Biochemist: What catches my eye on this target is an arginine on a helix, next to a second arginine and close to a lysine. Beside that positive cluster lie an exposed strand edge and a greasy helical surface. The target is a CinA family protein from *Megasphaera*, perhaps only one domain of it.

Target: AEGSCRLYGADIAISTTGIAGPSGGTADKPVGLVYTGMAGPWGPVTHRDVYPGDRREVKERAATRAIYYAVQYLLEYIK

Starting binder, a 71-residue minibinder: DDDEFHFVVPIYLDNPEKIKKAIAELALEFFELVMEDDDVDEEEKEKTKKKFLRLAEELAEPLEEALKKKQ

Predicted complex (target, then binder):
Amino acid sequence: AEGSCRLYGADIAISTTGIAGPSGGTADKPVGLVYTGMAGPWGPVTHRDVYPGDRREVKERAATRAIYYAVQYLLEYIK
Amino acid sequence: DDDEFHFVVPIYLDNPEKIKKAIAELALEFFELVMEDDDVDEEEKEKTKKKFLRLAEELAEPLEEALKKKQ
């Protein structure tokens, strides 16, 4: 995520990576596990979440939460 | 098939009057990525799109105000 900002000239970049399933999980990395990262002027921020639901629900929840996290990151930047 | 996913979306901040557009574009990018693999009917797809855009609008309002105060 950090490199993406500088490479594209963006002010911030948001990344989200996860296991939507239906398989692919382990005890340490269960299905529904999502990491969301922000890179920008205040350095990197990472969030770890485990979302319920099927493949689409996990991806949708990850995406909507990422938007929320991005806005919160920006609010810190400009206060 | 592919059990993992990875989304990366940039945000460009020029000025406060463009911040609502930037958040809406962020939301649409995520919406498109979520729907990429899905064989979802058009009605459900449109419903989900409206949810993403409404979220973007609601989240962008206080951010836009904060940016105006910083100028």

How does the binder meet that arginine, Arg56?

Structural biologist: In the starting model, binder Asp38 forms a salt bridge with target Arg56, while binder Asp37 pairs with target Arg55 and Lys59. The binder's first strand runs along the target's strand edge, and its two helices cover target residues such as Ile67, Val71 and Leu74. Structures and binding effects alike are judged in silico by a model; nothing here is measured. The template is the best design so far, and it changes only when a new design is predicted to beat it.

Biochemist: Start at the binder's N-terminus, with p.Asp1Tyr and p.Glu4Leu together. In what direction, if any, would they move binding to the target?

Structural biologist: Downward, by the prediction, so the template stays as it is. Tyr1 only grazes target Ile19, and Leu4 gains little beside Thr17 and Gly18. Meanwhile the neighbors suffer: the backbone of binder Asp2 loses its hydrogen bond to target Arg55, and Asp3 loses its backbone pairing with target Ala20 and Gly21. Perhaps the new greasy side chains disturb this end, but the pair can't be separated.

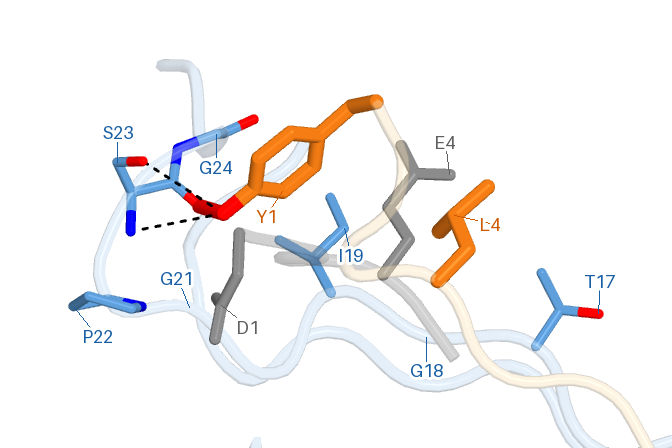
Close-up of p.Glu4Leu and p.Asp1Tyr, with the old side chains in gray, the new ones in orange, and target residues including Thr17, Gly18 and Ile19 in blue. These views use one predicted model apiece and draw its polar contacts as dashes; the text counts only contacts that most of the models share.

Biochemist: Now the helices: p.Ala27Asn in the first and p.Leu63Tyr in the second. Is binding to the target preserved, improved, or reduced?

Structural biologist: Reduced, the model predicts, and neither mutation is kept. Leu63 rests on target Leu74, Leu75 and Ile78; Tyr63 keeps the last two but loses Leu74. Residue 27 stays at the margin near target Ile67 either way. A bulkier, partly polar ring may suit this greasy patch less well than leucine, though the asparagine could contribute too.

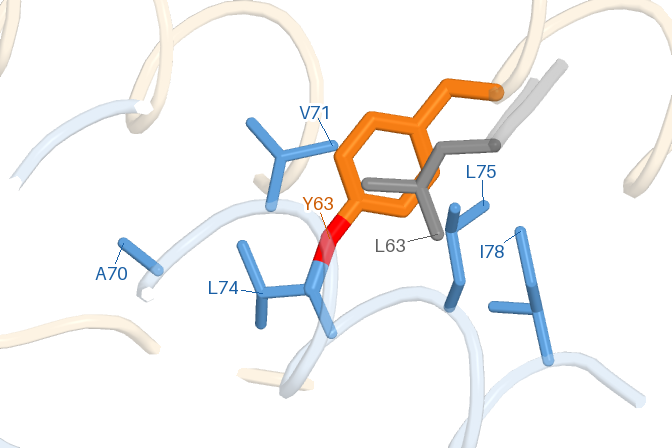
Close-up of p.Leu63Tyr near target Val71, Leu74, Leu75 and Ile78.

Biochemist: Two more on the second helix: p.Leu55Asn with p.Leu59Ala. Were the binder to carry both, how would it fare against the template?

Structural biologist: Likely worse, so the template stands. Leu55 covers target Thr64 and Ile67, but Asn55 keeps only a light touch on Thr64. Leu59 sits against target Ile67, Tyr68 and Val71, and Ala59 retains little of that. The likely cause is lost greasy surface, through polarity at one position and small size at the other.

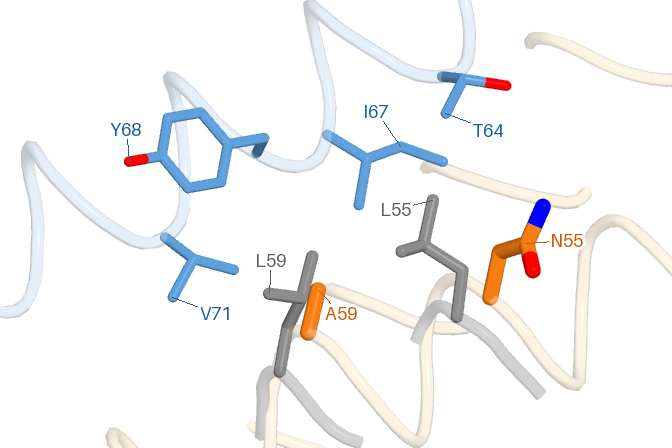
Close-up of p.Leu59Ala and p.Leu55Asn near target Thr64, Ile67, Tyr68 and Val71.

Biochemist: Then keep Leu55, and pair p.Leu59Ala with p.Tyr12Arg on the strand. In what direction would binding move?

Structural biologist: No clear direction; it is predicted to stay about level, and the template is unchanged. Arg12 gives up Tyr12's contacts with target Gly9 and Ala10, and Ala59 again loses most of its packing. So p.Leu59Ala isn't necessarily costly, which points some suspicion at p.Leu55Asn in the previous design. Still, Arg12 might be offsetting a loss here.

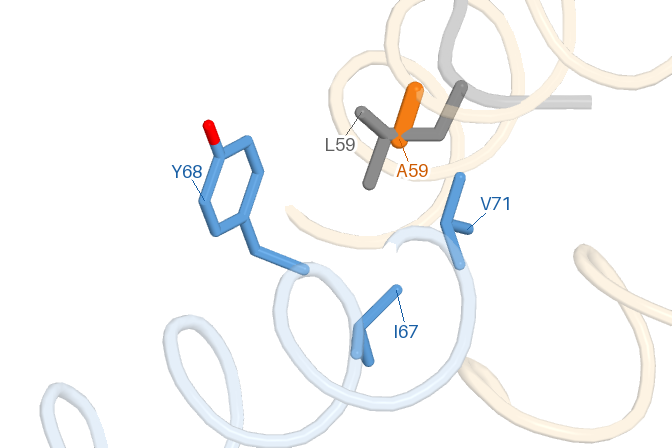
Close-up of p.Leu59Ala near target Ile67, Tyr68 and Val71.

Biochemist: Back to the arginine. Is binding preserved, improved, or reduced following p.Asp38Glu, in the loop between the helices, with p.Leu55Ile?

Structural biologist: Preserved, as far as the model can tell, and neither mutation is carried forward. Glu38 still lies against target Arg56, but its salt bridge is now with target Lys59. Ile55 keeps Thr64 and loses Ile67. The acid finds a positive partner either way, which may be why little changes.

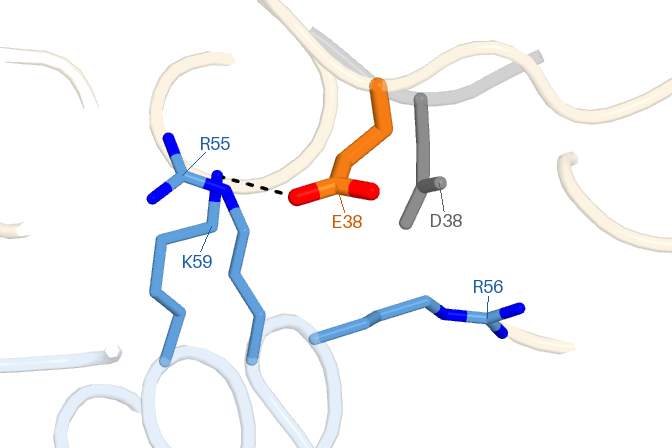
Close-up of p.Asp38Glu near target Arg55, Arg56 and Lys59.

Biochemist: How would a binder with p.Leu26Tyr on the first helix and p.Pro62Leu on the second fare against the template?

Structural biologist: Likely worse, so both are dropped. Leu26 packs against target Ile67, whereas Tyr26 finds no lasting contact. Residue 62 sits at the edge near target Leu75 before and after. The larger, more polar tyrosine may fit poorly at position 26, but the design doesn't isolate it.

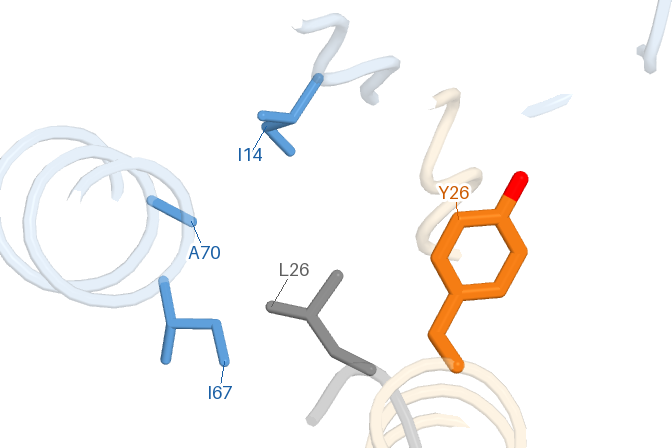
Close-up of p.Leu26Tyr near target Ile14, Ile67 and Ala70.

Biochemist: Try p.Phe30Tyr, also on the first helix, with p.Asp38Glu again. Which direction?

Structural biologist: Neither; predicted binding stays about where it was, and so does the template. Phe30 touches target Ile14, Ala63, Ala66 and Ile67. Tyr30 keeps the two alanines, loses both isoleucines and gains a hydrogen bond to target Thr16. That polar gain may roughly pay for the lost packing. Glu38 again bridges to target Lys59.

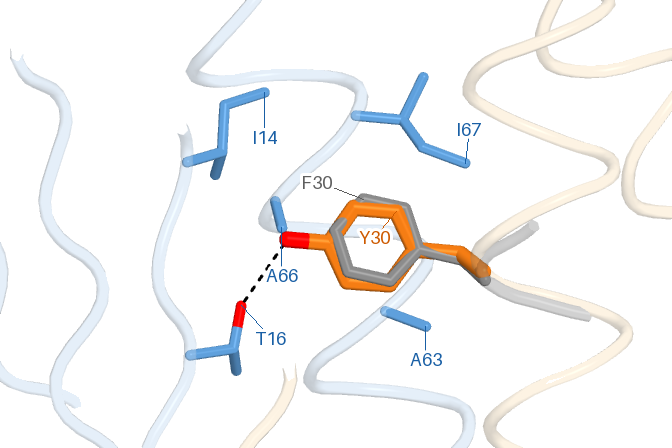
Close-up of p.Phe30Tyr near target Ile14, Thr16, Ala63, Ala66 and Ile67.

Biochemist: Next, p.Val34Trp near the end of the first helix, with p.Leu63Ile on the second. Is binding preserved, improved, or reduced?

Structural biologist: Reduced, according to the model, and the template holds. Val34 sits on target Lys59 and Glu60; Trp34 shifts to Arg56 and Lys59. Ile63 keeps all of Leu63's contacts and adds target Val71. Nearby, binder Phe5 loses target Ala62 and Phe30 loses Ile14, so the bulky tryptophan may be crowding its surroundings.

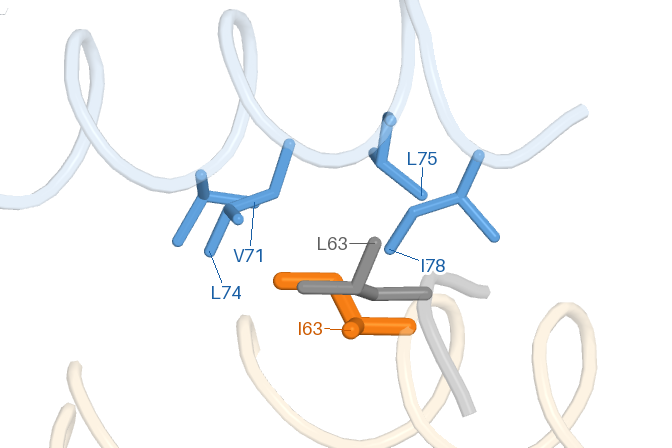
Close-up of p.Leu63Ile near target Val71, Leu74, Leu75 and Ile78.

Biochemist: And p.Asn15Ser, in the loop after the strand, with p.Asp38Glu once more? How would that fare?

Structural biologist: Likely better than the template, so Ser15 and Glu38 both carry forward. Ser15 just reaches target Tyr8, where Asn15 had no lasting contact, and Glu38 makes its familiar salt bridge with target Lys59. These contacts don't really explain the gain. Glu38 came out level in two other pairings, so serine may matter, but it was never tried alone.

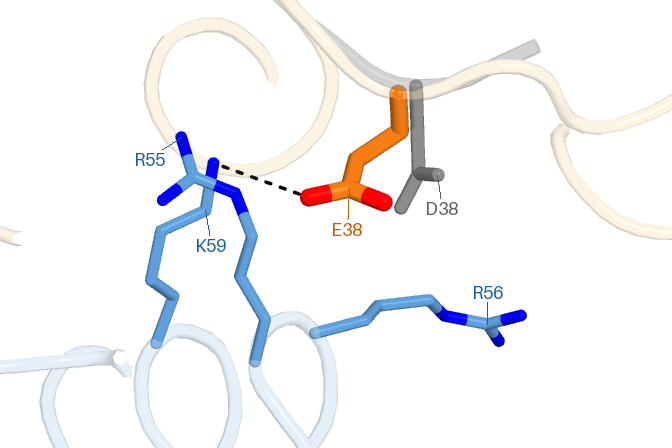
Close-up of p.Asp38Glu near target Arg55, Arg56 and Lys59.

Biochemist: On that new template, which way would p.Val34Glu and p.Glu44Asp move binding?

Structural biologist: Downward, by the prediction; neither is kept. Glu34 lies near target Glu60, where like charges should repel. Asp44, on the second helix, loses the salt bridge that Glu44 makes with target Arg56, perhaps because its side chain is shorter. Either change could be responsible.

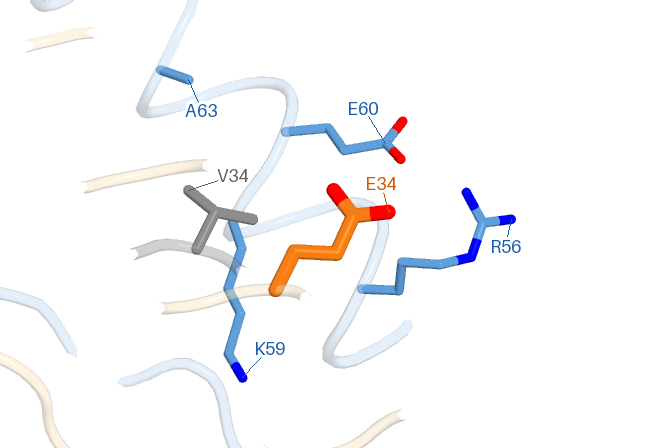
Close-up of p.Val34Glu near target Arg56, Lys59, Glu60 and Ala63.

Biochemist: Return to the second helix, with p.Leu59Val and p.Leu63Pro. Is binding preserved, improved, or reduced?

Structural biologist: Reduced, and by a large margin in the prediction. The template remains. Val59 keeps target Val71 but loses Ile67 and Tyr68, while Pro63 loses its whole greasy patch. Proline tends to break helices, so it is the likelier culprit, though the two arrive together.

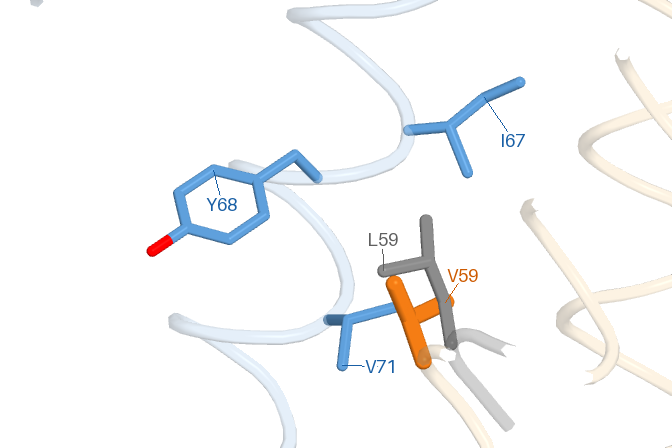
Close-up of p.Leu59Val near target Ile67, Tyr68 and Val71.

Biochemist: Now two strand-side positions: p.Asp3Asn and p.Ile11Leu. How would the binder fare?

Structural biologist: Likely better than the template, so Asn3 and Leu11 join Ser15 and Glu38. Asn3 keeps the backbone pairing with target Ala20 and Gly21, and its side chain adds a hydrogen bond to the backbone of target Ser23. Leu11 preserves the contacts with target Ile12 and Ile14. The extra bond may help, but the credit stays shared.

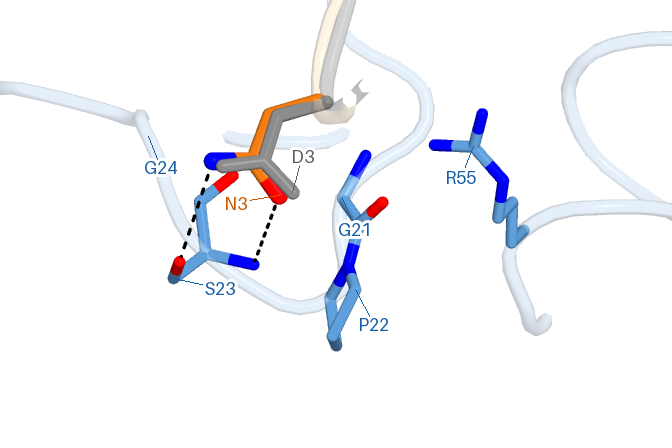
Close-up of p.Asp3Asn near target Gly21, Pro22, Ser23, Gly24 and Arg55.

Biochemist: With those in place, which way do p.Pro10Trp on the strand and p.Glu44Gly on the second helix push?

Structural biologist: Neither way; the prediction is about level, and the template stays. Trp10 packs on target Asp11 and Ala13, which Pro10 hardly reaches. Gly44 has no side chain to bridge to target Arg56. The added packing may offset the lost charge pair, or neither may matter much.

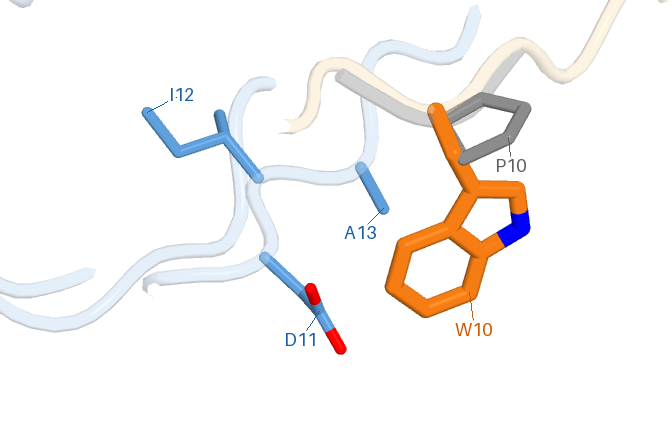
Close-up of p.Pro10Trp near target Asp11, Ile12 and Ala13.

Biochemist: Is binding preserved, improved, or reduced following p.Phe5Ile, early in the strand, with p.Thr48Arg on the second helix?

Structural biologist: Reduced, with a large predicted drop, so both are rejected. Phe5 spreads over target Thr16, Thr17, Gly18, Ala20, Val34, Lys59 and Ala62, and its backbone pairs with Gly18. Ile5 keeps only Lys59. Arg48 also sits near target Arg56, a like charge. Losing the broad aromatic ring looks the more serious, but that is an inference from a pair.

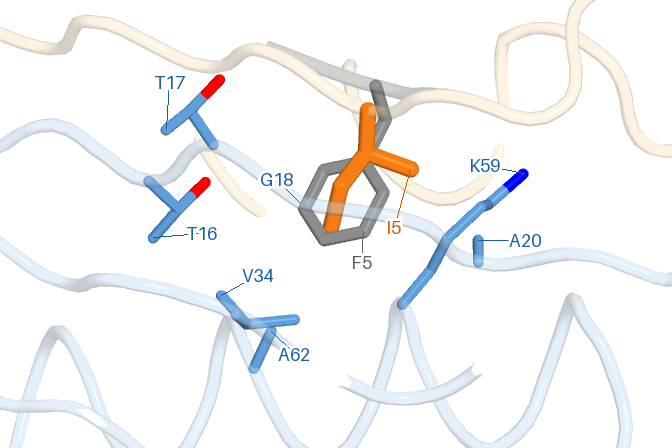
Close-up of p.Phe5Ile near target Thr16, Thr17, Gly18, Ala20, Val34, Lys59 and Ala62.

Biochemist: How about trimming, with p.Val9Ala in the strand and p.Lys70Ala near the C-terminus?

Structural biologist: Likely on par with the template, which stays unchanged. Residue 9 pairs with target Ile14 through its backbone, and alanine preserves that. Residue 70 is peripheral, near target Ile78, before and after. Neither side chain seems to carry much of the predicted binding.

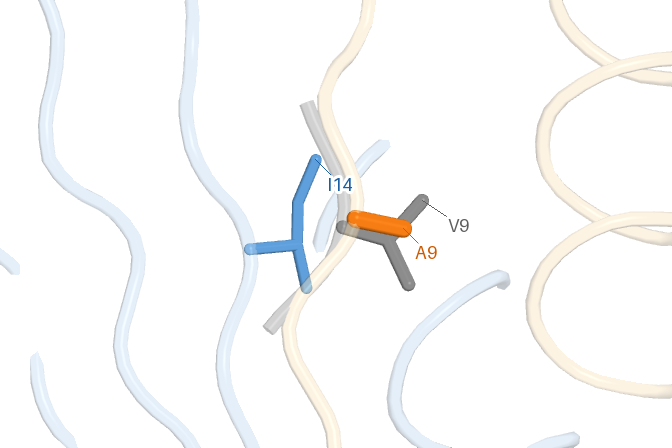
Close-up of p.Val9Ala near target Ile14.

Biochemist: And p.Leu11Asp in the strand, with p.Leu63Ile on the second helix? Which direction?

Structural biologist: Downward, and far, in the model's judgment; the template survives. Asp11 loses both the packing on target Ile12 and Ile14 and the backbone pairing with Ile12, and the whole binder shifts its placement. Ile63 keeps Leu63's contacts. A charged side chain in a greasy spot is the likelier cause.

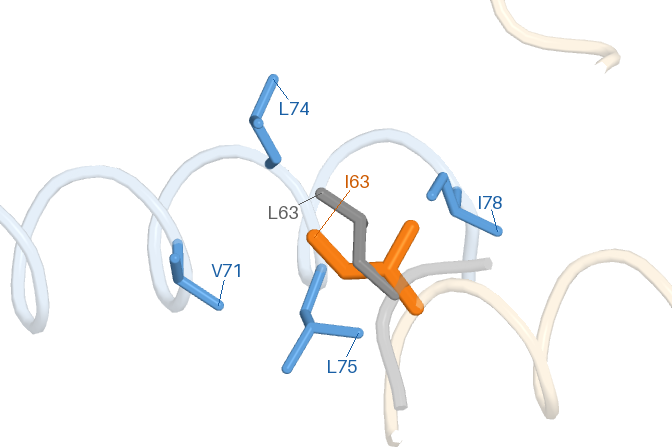
Close-up of p.Leu63Ile near target Val71, Leu74, Leu75 and Ile78.

Biochemist: So which design stands at the end?

Structural biologist: The one carrying p.Asp3Asn, p.Ile11Leu, p.Asn15Ser and p.Asp38Glu. It is predicted to be far better than the start, with a confidently modelled interface. Whether it really binds is unknown.

Final binder: DDNEFHFVVPLYLDSPEKIKKAIAELALEFFELVMEDEDVDEEEKEKTKKKFLRLAEELAEPLEEALKKKQ

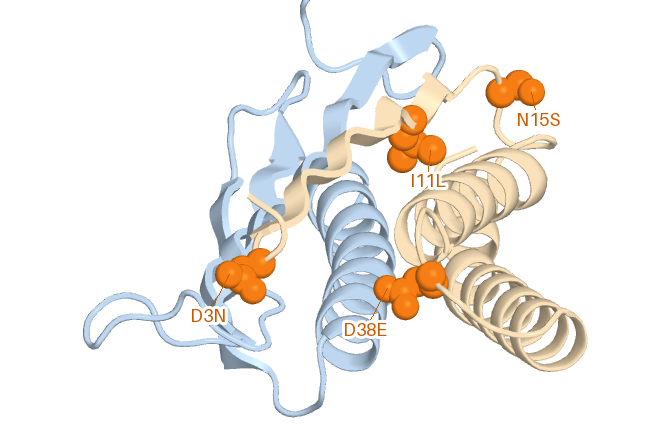
The whole final complex, with the target in pale blue, the binder in pale orange, and the side chains that differ from the start as orange spheres.

Biochemist: What, then, does this target want from a binder?

Structural biologist: The predictions favor a strand that pairs along the target's edge, anchored by a broad aromatic at position 5 and a greasy residue, leucine or isoleucine, at 11. Position 3 does well with asparagine beside the target's Ala20 to Gly24 loop. Position 9 tolerates valine or alanine, since its backbone makes the contact.

On the helices, leucine is the safest choice at 26 and 63. Isoleucine at 63 keeps the contacts, but appears only in losing pairs whose partners may be to blame. Position 55 accepts leucine or isoleucine, and 30 accepts phenylalanine or tyrosine. Leucine at 59 packs best, yet alanine there came out level once. Valine suits 34 better than tryptophan or glutamate did in their pairs.

For the positive cluster, an acid at 38 serves well, aspartate or glutamate. The one at 44 bridges to target Arg56 but may be dispensable.

What to avoid is a charge at 11, a proline at 63, and probably asparagine at 55 or new greasy side chains at 1 and 4. Nearly all of this comes from paired mutations, so testing them singly would be the natural next step.